# Mutating a nanobody against a YhcH/YjgK/YiaL family protein

Target, a YhcH/YjgK/YiaL family protein: MIFTNLKDELQNKSLSKKIYECIKFTGENDLKKYEPGKYEVPGTEIKMNIDNYNTKSEDKGMWESHLKYLDVQIMLEGQEYIAVNNIHNLEEEERHVENDFLKHKGPELFRVLLKAGDVLVFYPEDVHMPGLQVEKSENVKKVVFKIDVNLL

Starting nanobody, numbered sequentially: AVQLQASGGGFVQPGGSLRLSCAASGFTFPSDTMNWFRQAPGKEREFVSEIMDDGADTYYADSVKGRFTISRDNSKNTVYLQMNSLRAEDTATYYCAKQEHLFGSFTGFYYWGQGTQVTVSS

This is the structural model for those sequences.
């Protein structure tokens, strides 16, 4: 797991080329103006989703992880808590390989407050529960880049 | 195929009321989260309201809280948006939308209906 910010130039330059490309693309384009949906980063194999949703109470949260793609999540508008644990501390509940989706159960280890401009990178071992409200439900707009782990 | 048809738009004076309807087909309606979005000319489409499958959990953008009420009638496969105390800034095309879920997780994608125009002007 990597936690950084769009403005953290020294740390961001040390990241893998494809992760840095996601950060650079976000700084060069006004992604807040994109309609929710699936996109491809031009000239790359990087996929991205523009998500627009309301944060929810903790009892609505779901533990998820991915096998094929790592996430580069960047908050564009609003804020959320994302609960995190390592895959070795949780019990796998469902496995959907063709959808690149694993569902888990178990306790939270820690959580991150993701605010506009913050960047979180989740590897396959980073089980996460996104979309948790901070004080109350609020609307967020977030980009999620998907990078095939075999292309790192 | 998912189909969503929004209706009930029109012209209304400031402080007035309007009720939008969204007829839904092509999926299991009672099990889906439904949304209203709106788009004013020259602006991006923005979230307005959300209702979960049981109708008990609802969410609103801050700009419409206390003025708009989302509801659903699962026997008619229909979602409603009651808009009260309308303001000029509520002028927009209103879209109903269905969230795409996989294994209980929202994928980040919406199925969109055709929009209905709401114009608030004196």
């Amino acid at each position: 797991m990597i936690f950084t910010n769009l403005k953290d130039e020294l740390q961001n330059k040390s990241l893998s080329k494809k992760i840095y490309e996601c950060i650079k693309f976000t700084g060069e384009n006004d992604l807040k103006k994109y309609e929710p949906g699936k996109y491809e980063v031009p000239g790359t194999e990087i996929k991205m989703n523009i998500d627009n949703y309301n944060t929810k109470s903790e009892d609505k949260g779901m533990w998820e992880s991915h096998l094929k793609y790592l996430d580069v999540q960047i908050m564009l508008e609003g804020q959320e808590y994302i609960a995190v644990n390592n895959i070795h501390n949780l019990e796998e509940e469902e496995r959907h390989v063709e959808n690149d989706f694993l569902k888990h159960k178990g306790p939270e280890l820690f959580r991150v407050l993701l605010k506009a401009g913050d960047v979180l990178v989740f590897y396959p071992e980073d089980v996460h529960m996104p979309g948790l409200q901070v004080e109350k439900s609020e609307n967020v707009k977030k980009v999620v880049f998907k990078i095939d782990v075999n292309l790192l | 195929a998912v189909q969503l048809q929004a209706s009930g738009g029109g012209f209304v004076q400031p402080g007035g009321s309007l009720r939008l309807s969204c007829a839904a087909s092509g999926f299991t309606f009672p099990s889906d989260t439904m949304n209203w979005f709106r788009q004013a000319p020259g602006k991006e489409r923005e979230f307005v309201s959300e209702i979960m499958d049981d109708g008990a959990d609802t969410y609103y953008a801050d700009s419409v809280k206390g003025r708009f009420t989302i509801s659903r009638d699962n026997s008619k496969n229909t979602v409603y948006l009651q808009m009260n105390s309308l303001r000029a800034e509520d002028t927009a095309t209103y879209y109903c939308a269905k969230q795409e879920h996989l294994f209980g997780s929202f994928t980040g994608f919406y199925y969109w209906g055709q929009g209905t125009q709401v114009t608030v002007s004196s």

All structures and effects described here come from computation, not from experiment.

## Design 1

Nanobody Ser105 to Ile, Phe106 to Pro and Phe109 to Asn: a far better predicted binder. In CDR3, Ser105 hydrogen-bonds to target Glu64, whereas the larger, nonpolar isoleucine lies against target Met62, Glu64, Phe101 and Lys103. Pro106 gives up a marginal contact with target Tyr53, and Asn109 stays against target Lys38.

The nanobody also shifts, bringing framework Phe37 and Trp112 onto target Asn52 and Pro36. Its Phe103 backbone gains a hydrogen bond to target Lys103, while its Glu50 loses a salt bridge to target Lys56. Broader packing may explain the gain, though no single mutation can be credited. This design becomes the parent, on which further mutations are made.

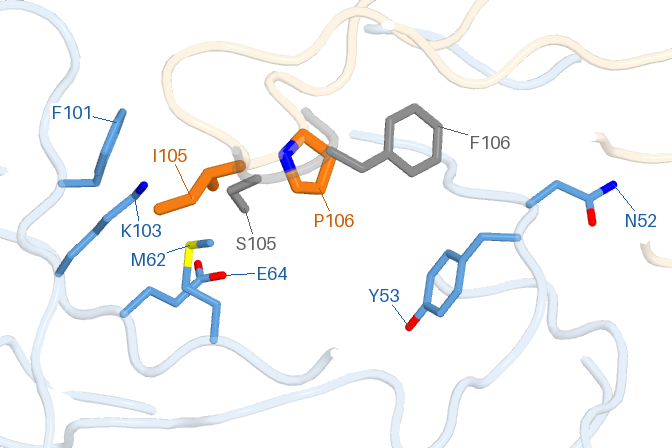
Ser105 to Ile and Phe106 to Pro (old side chains gray, new orange), with target residues including Tyr53, Met62, Glu64 and Phe101 (blue). In every panel, a dashed line is a polar contact in that particular model; a bond that most other predictions lack is treated as absent in the text.

## Design 2

For Leu102 to Glu, Asn109 to Thr and Tyr110 to Phe, predicted binding is far lower. The parent's Tyr110 rests on target Pro36 and hydrogen-bonds to the backbone of target Asn52. Phenylalanine lacks the hydroxyl, but the variant has no reliable pose to show which mutation matters. The parent is kept.

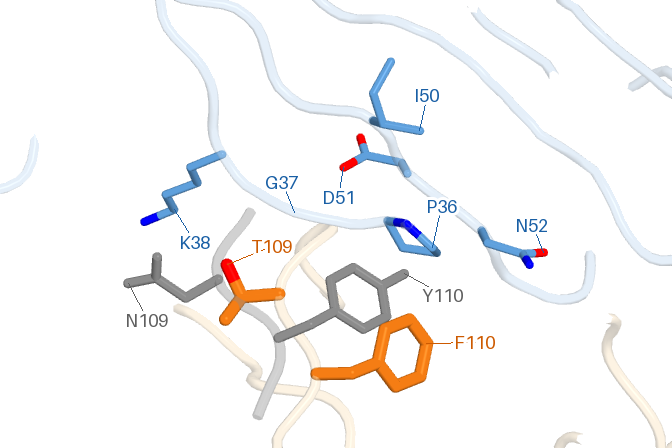
Tyr110 to Phe and Asn109 to Thr, with target Pro36, Lys38 and Asn52.

## Design 3

With Glu50 to His and Leu102 to Met, computed affinity declines sharply relative to the parent. His50, in CDR2, hydrogen-bonds to target Asn54, which the glutamate only grazes. Met102 settles against target Asn99, where leucine makes little contact. These added contacts do not explain the decline.

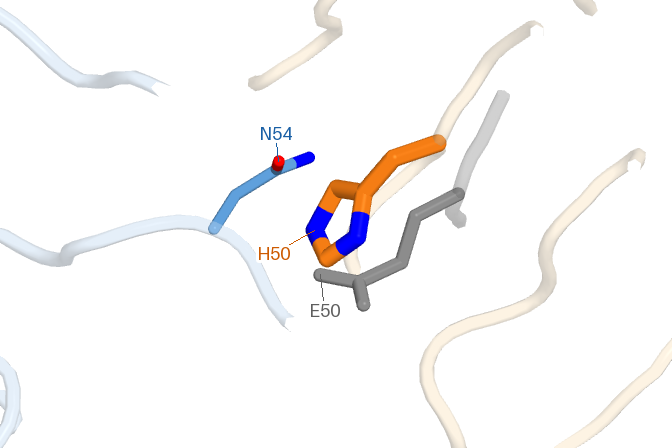
Glu50 to His, with target Asn54.

## Design 4

Predicted binding by the Gly55 to Asp, Leu102 to Glu and Asn109 to Gly variant trails far behind the parent's. Asp55 makes no stable contact, and Glu102 hydrogen-bonds to target Asn99. Gly109 has no side chain to lay against target Lys38, and the hydrogen bond from nanobody Phe103 to target Lys103 disappears. These losses may outweigh the gains, which include a salt bridge from nanobody Glu100 to target Lys38.

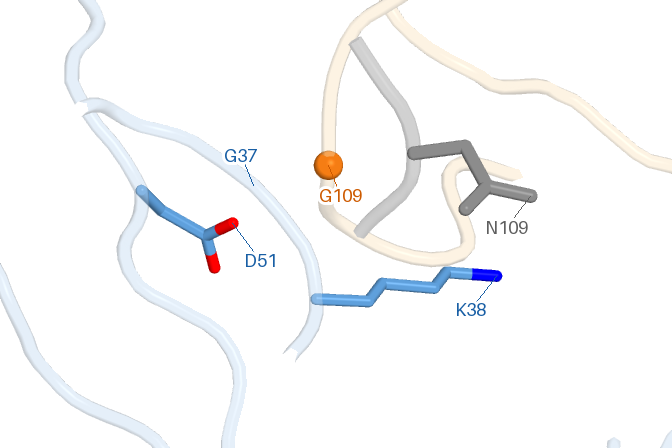
Asn109 to Gly, with target Gly37, Lys38 and Asp51.

## Design 5

Leu102 to His with Tyr110 to Leu is expected to give a much worse binder. Leucine has neither the ring nor the hydroxyl that Tyr110 presents to target Pro36 and Asn52. That loss may contribute, although the new contacts are uncertain.

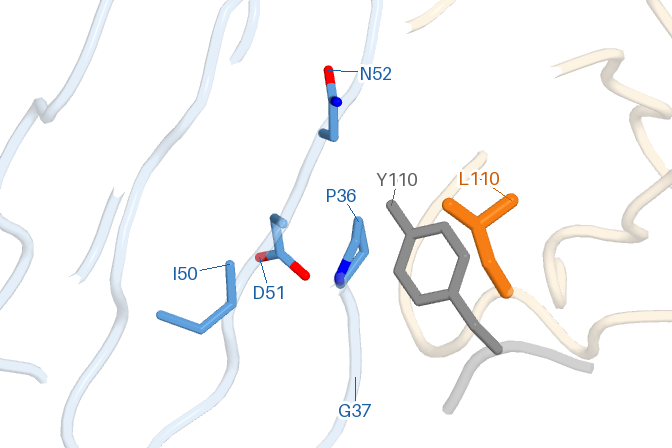
Tyr110 to Leu, overlaid on the parent's pose, with target Pro36 and Asn52.

## Design 6

Ile105 to Phe, Gly108 to Thr and Tyr110 to Leu: a far worse predicted binder. The parent's Ile105 already meets four target residues, and its Gly108 skims target Gly37, Lys38, Asn49 and Asp51. Phenylalanine or threonine might fit these spaces poorly, but no dependable pose confirms it.

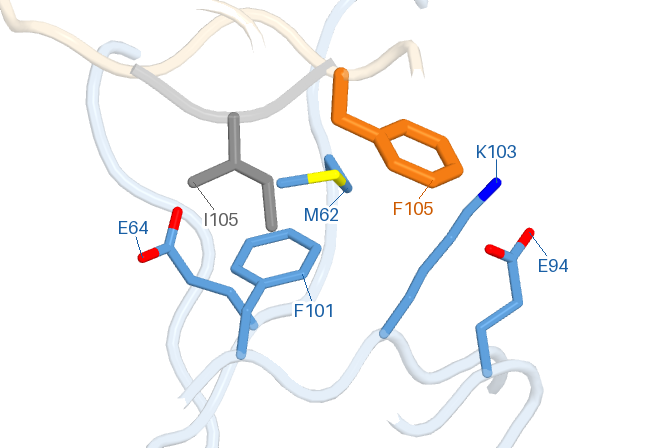
Ile105 to Phe, with target Met62, Glu64, Phe101 and Lys103.

## Design 7

For Gln99 to Lys, Asn109 to Tyr and Tyr110 to Leu, modelled binding is much lower. Nanobody Gln99 lies near target Asp51, so lysine might seem a suitable partner for that acid. However, the residues facing target Lys38 and Pro36 change too, and the variant cannot be placed with confidence.

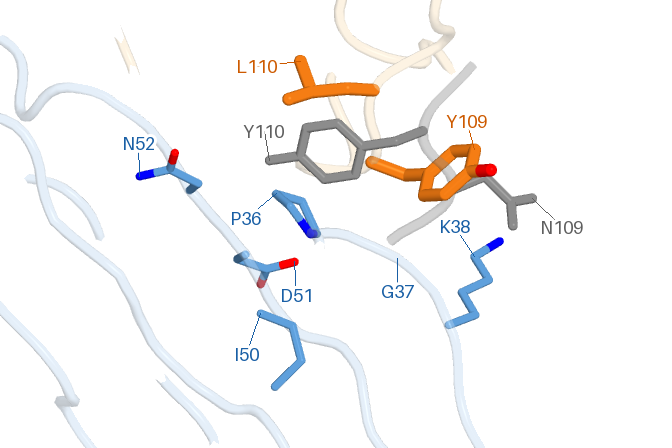
Tyr110 to Leu and Asn109 to Tyr, with target Pro36, Lys38 and Asp51.

## Design 8

With Asn109 to Glu and Tyr110 to Leu, computed affinity falls far below the parent's. Glutamate could in principle pair with target Lys38, which Asn109 touches, but target Asp51 is also nearby and could repel it. Like the other designs carrying Leu110, this one lacks a well-defined pose.

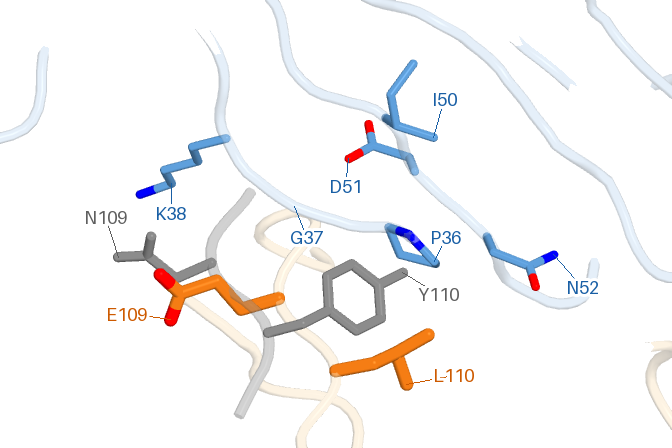
Tyr110 to Leu and Asn109 to Glu, with target Pro36, Lys38 and Asp51.

## Design 9

Predicted binding by the Ile105 to Gly and Tyr110 to Phe variant lags far behind the parent's. Glycine removes the side chain that covers target Met62 and Phe101 and may loosen CDR3. This is a plausible cause, but the pose is uncertain and the two effects cannot be separated.

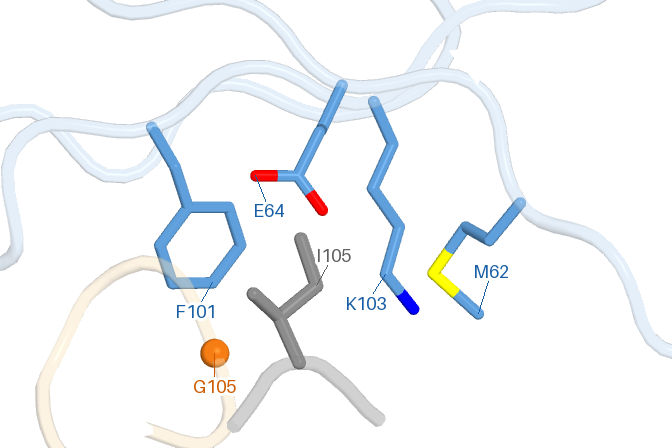
Ile105 to Gly, overlaid on the parent's pose, with target Met62, Glu64, Phe101 and Lys103.

## Design 10

Asp57 to Asn, Thr107 to His and Tyr110 to Asp are together expected to weaken binding greatly. Asparagine removes the charge that pairs Asp57 with target Lys60, and Asp110 offers little nonpolar surface to target Pro36. Either could be costly, though the resulting contacts are unresolved.

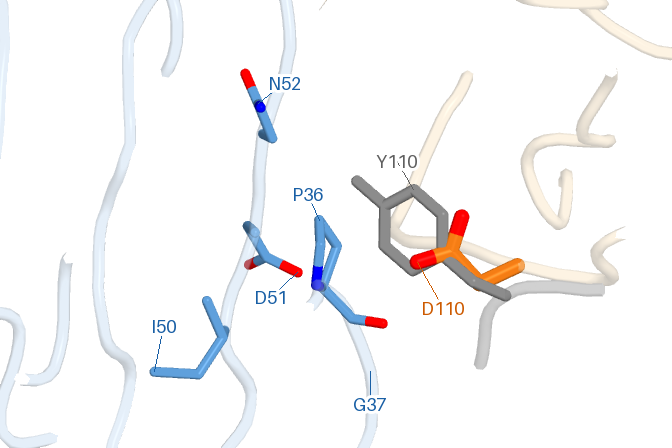
Tyr110 to Asp, overlaid on the parent's pose, with target Pro36 and Asn52.

## Design 11

Asp57 to Ala, Gly108 to Glu and Asn109 to Gln: a much poorer predicted binder. Alanine cannot keep the salt bridge to target Lys60, and Glu108 adds bulk and negative charge where the parent approaches target Asp51. Without a trustworthy pose, both explanations remain inferences.

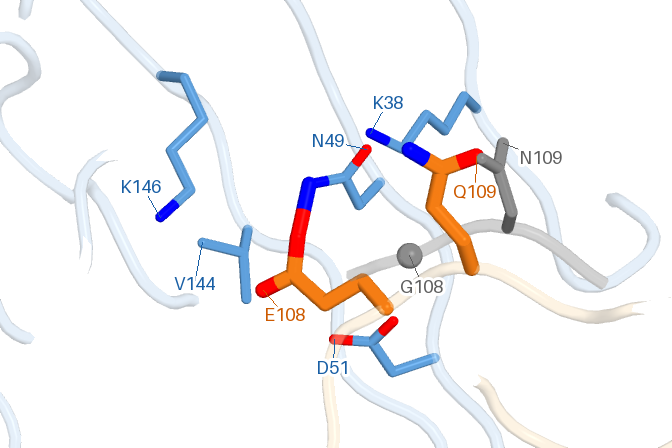
Gly108 to Glu and Asn109 to Gln, with target Lys38, Asn49 and Asp51.

## Design 12

For Met52 to Lys and Tyr59 to Gln, predicted binding is far lower. In the parent's CDR2, Met52 lies against target Lys56, and Tyr59 against target Asn54 and Ser137. Repulsion between lysines and loss of the aromatic ring are reasonable suspects, although no clear binding mode emerges.

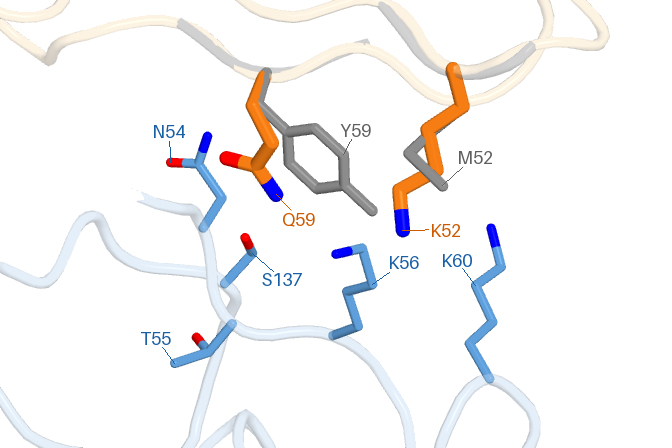
Tyr59 to Gln and Met52 to Lys, overlaid on the parent's pose, with target Asn54, Lys56 and Lys60.

## Design 13

With Leu102 to Glu and Ile105 to Arg, computed affinity declines relative to the parent. Glu102 gains a hydrogen bond to target Asn99, but of isoleucine's four partners, Arg105 retains only target Phe101. The bond from nanobody Phe103 to target Lys103 is also lost. Sparser contact in this particular combination may account for the decline.

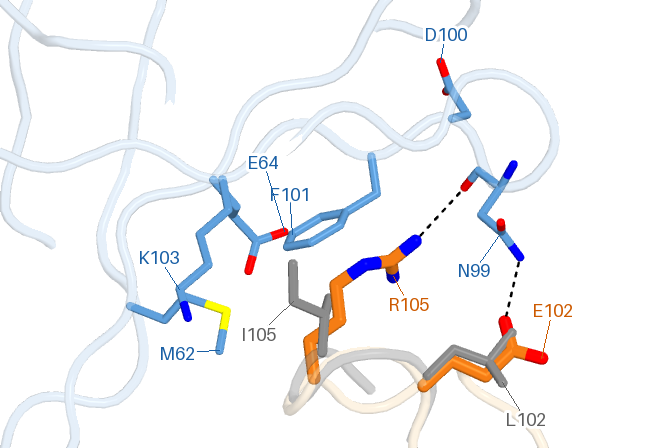
Ile105 to Arg and Leu102 to Glu, with target Met62, Glu64, Asn99 and Phe101.

## Design 14

Modelled binding by the Glu50 to Gly and Gln99 to Asn variant trails the parent's. The asparagine turns a glancing contact with target Asp51 into a hydrogen bond, while Gly50, like glutamate, only brushes target Asn54. Nanobody Asp54 gains a salt bridge to target Lys60, but the hydrogen bond to target Lys103 is again lost. These mixed changes offer no clear explanation.

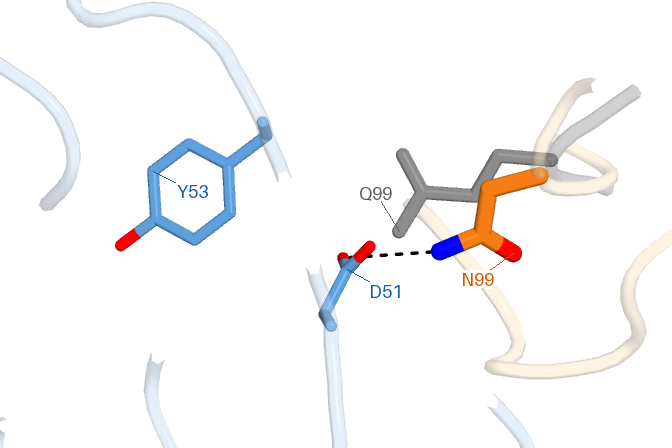
Gln99 to Asn, with target Asp51 and Tyr53.

## Design 15

Gly104 to Leu with Tyr110 to Phe is expected to give a far worse binder. Gly104 lies close to target Met62 and Lys103, where leucine might crowd the interface or distort the loop. The hydroxyl that bonds to target Asn52 is also removed, and the pose is too uncertain to assign a cause.

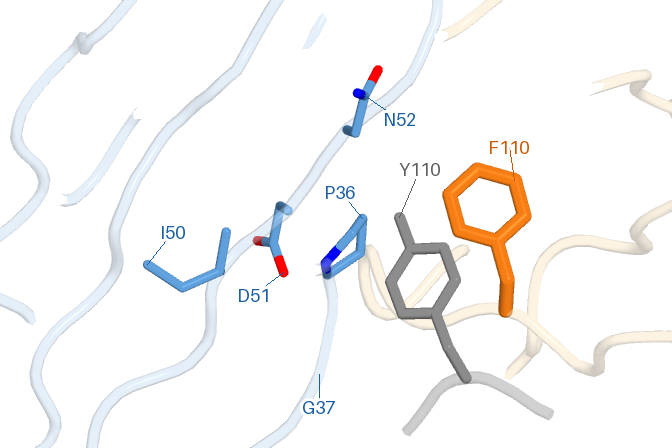
Tyr110 to Phe, with target Pro36 and Asn52.

## Design 16

Leu102 to Asp and Gly108 to Asp: a much worse predicted binder. Both original residues touch the target only lightly. Aspartate at 108 could repel target Asp51 or disfavor a backbone shape that glycine allows, though no reliable pose tests either idea. Design 1 remains the parent.

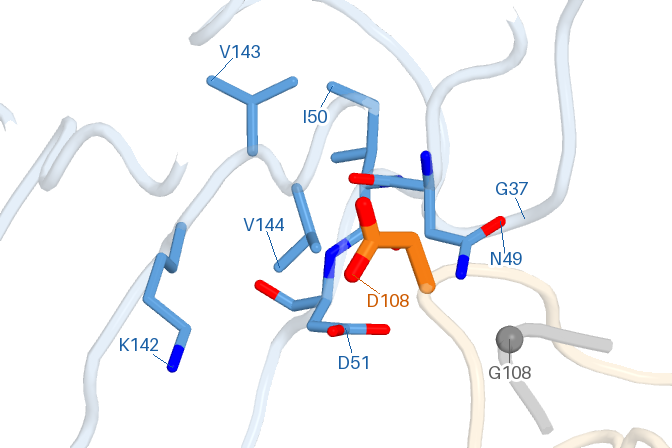
Gly108 to Asp, overlaid on the parent's pose, with target Gly37, Asn49 and Asp51.

## Design 17

For Asp32 to Ala and Met52 to Glu, predicted binding is higher. Whereas Met52 simply rests against target Lys56, Glu52 forms salt bridges with both target Lys56 and Lys60. Nanobody Glu50 and Tyr59 also regain their starting contacts with target Lys56. Position 32, in CDR1, makes no lasting contact before or after, so charge pairing is the likelier explanation, though it is not tested alone. This design becomes the parent.

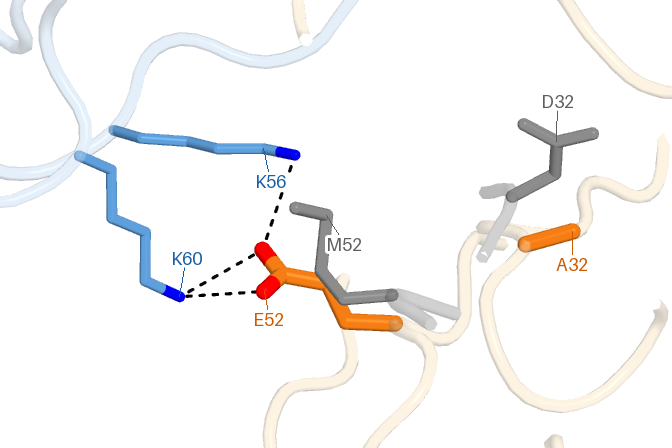
Met52 to Glu and Asp32 to Ala, with target Lys56 and Lys60.

## Design 18

With Ile105 to Arg and Tyr110 to Phe, computed affinity improves over the new parent. Arginine's long side chain preserves packing against target Met62, Glu64 and Phe101, and its charged tip adds a salt bridge to that glutamate. Phe110 loses the hydrogen bond to target Asn52 and most of its contact with target Pro36, but the Gly108 backbone now bonds to the backbone of target Asn52. Nanobody Glu100 pairs with target Lys38 as nanobody Asn109 leaves it.

Both mutations appear earlier in poorer designs, so their effects probably depend on the accompanying residues. Here both are retained.

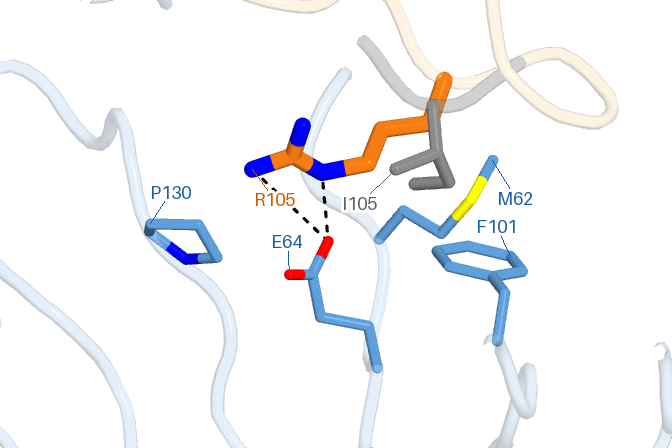
Ile105 to Arg, with target Met62, Glu64, Phe101 and Pro130.

## What the predictions favor

Design 18 is the best overall and is predicted to bind far better than the starting nanobody, with a confidently modelled interface. It carries Ala32, Glu52, Arg105, Pro106, Asn109 and Phe110.

Final sequence: AVQLQASGGGFVQPGGSLRLSCAASGFTFPSATMNWFRQAPGKEREFVSEIEDDGADTYYADSVKGRFTISRDNSKNTVYLQMNSLRAEDTATYYCAKQEHLFGRPTGNFYWGQGTQVTVSS

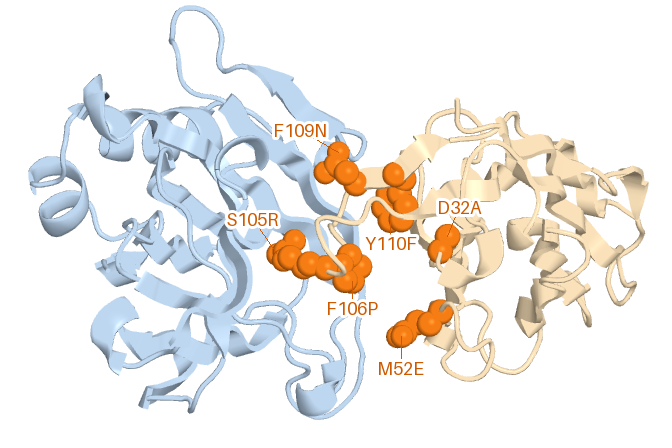
The final complex, with the target pale blue, the nanobody pale orange and side chains that differ from the start as orange spheres.

In CDR2, the predictions favor acidic side chains at 50, 52 and 57, facing target Lys56 and Lys60. In CDR3, they favor an acid at 100 for target Lys38 and an aromatic ring at 103 against target His96, Asn99 and Phe101. Position 105 suits a side chain that covers target Met62 and Phe101: isoleucine, or arginine when it also pairs with target Glu64. Gly108 supplies a backbone hydrogen bond, and the small amide of Asn109 bonds to target Asp51 and the backbone of target Gly37 and Ile50. Nanobody aromatics complete the interface, with Phe37 on target Asn52, Phe47 and Tyr59 on target Asn54, and Trp112 on target Pro36.

The predictions disfavor nanobodies that replace Leu102 or Asn109, add a side chain at 104 or 108, lose the ring at 110, remove the acid at 57 or place lysine at 52. Each of these changes is tested only alongside others, so they are cautions rather than rules for single residues.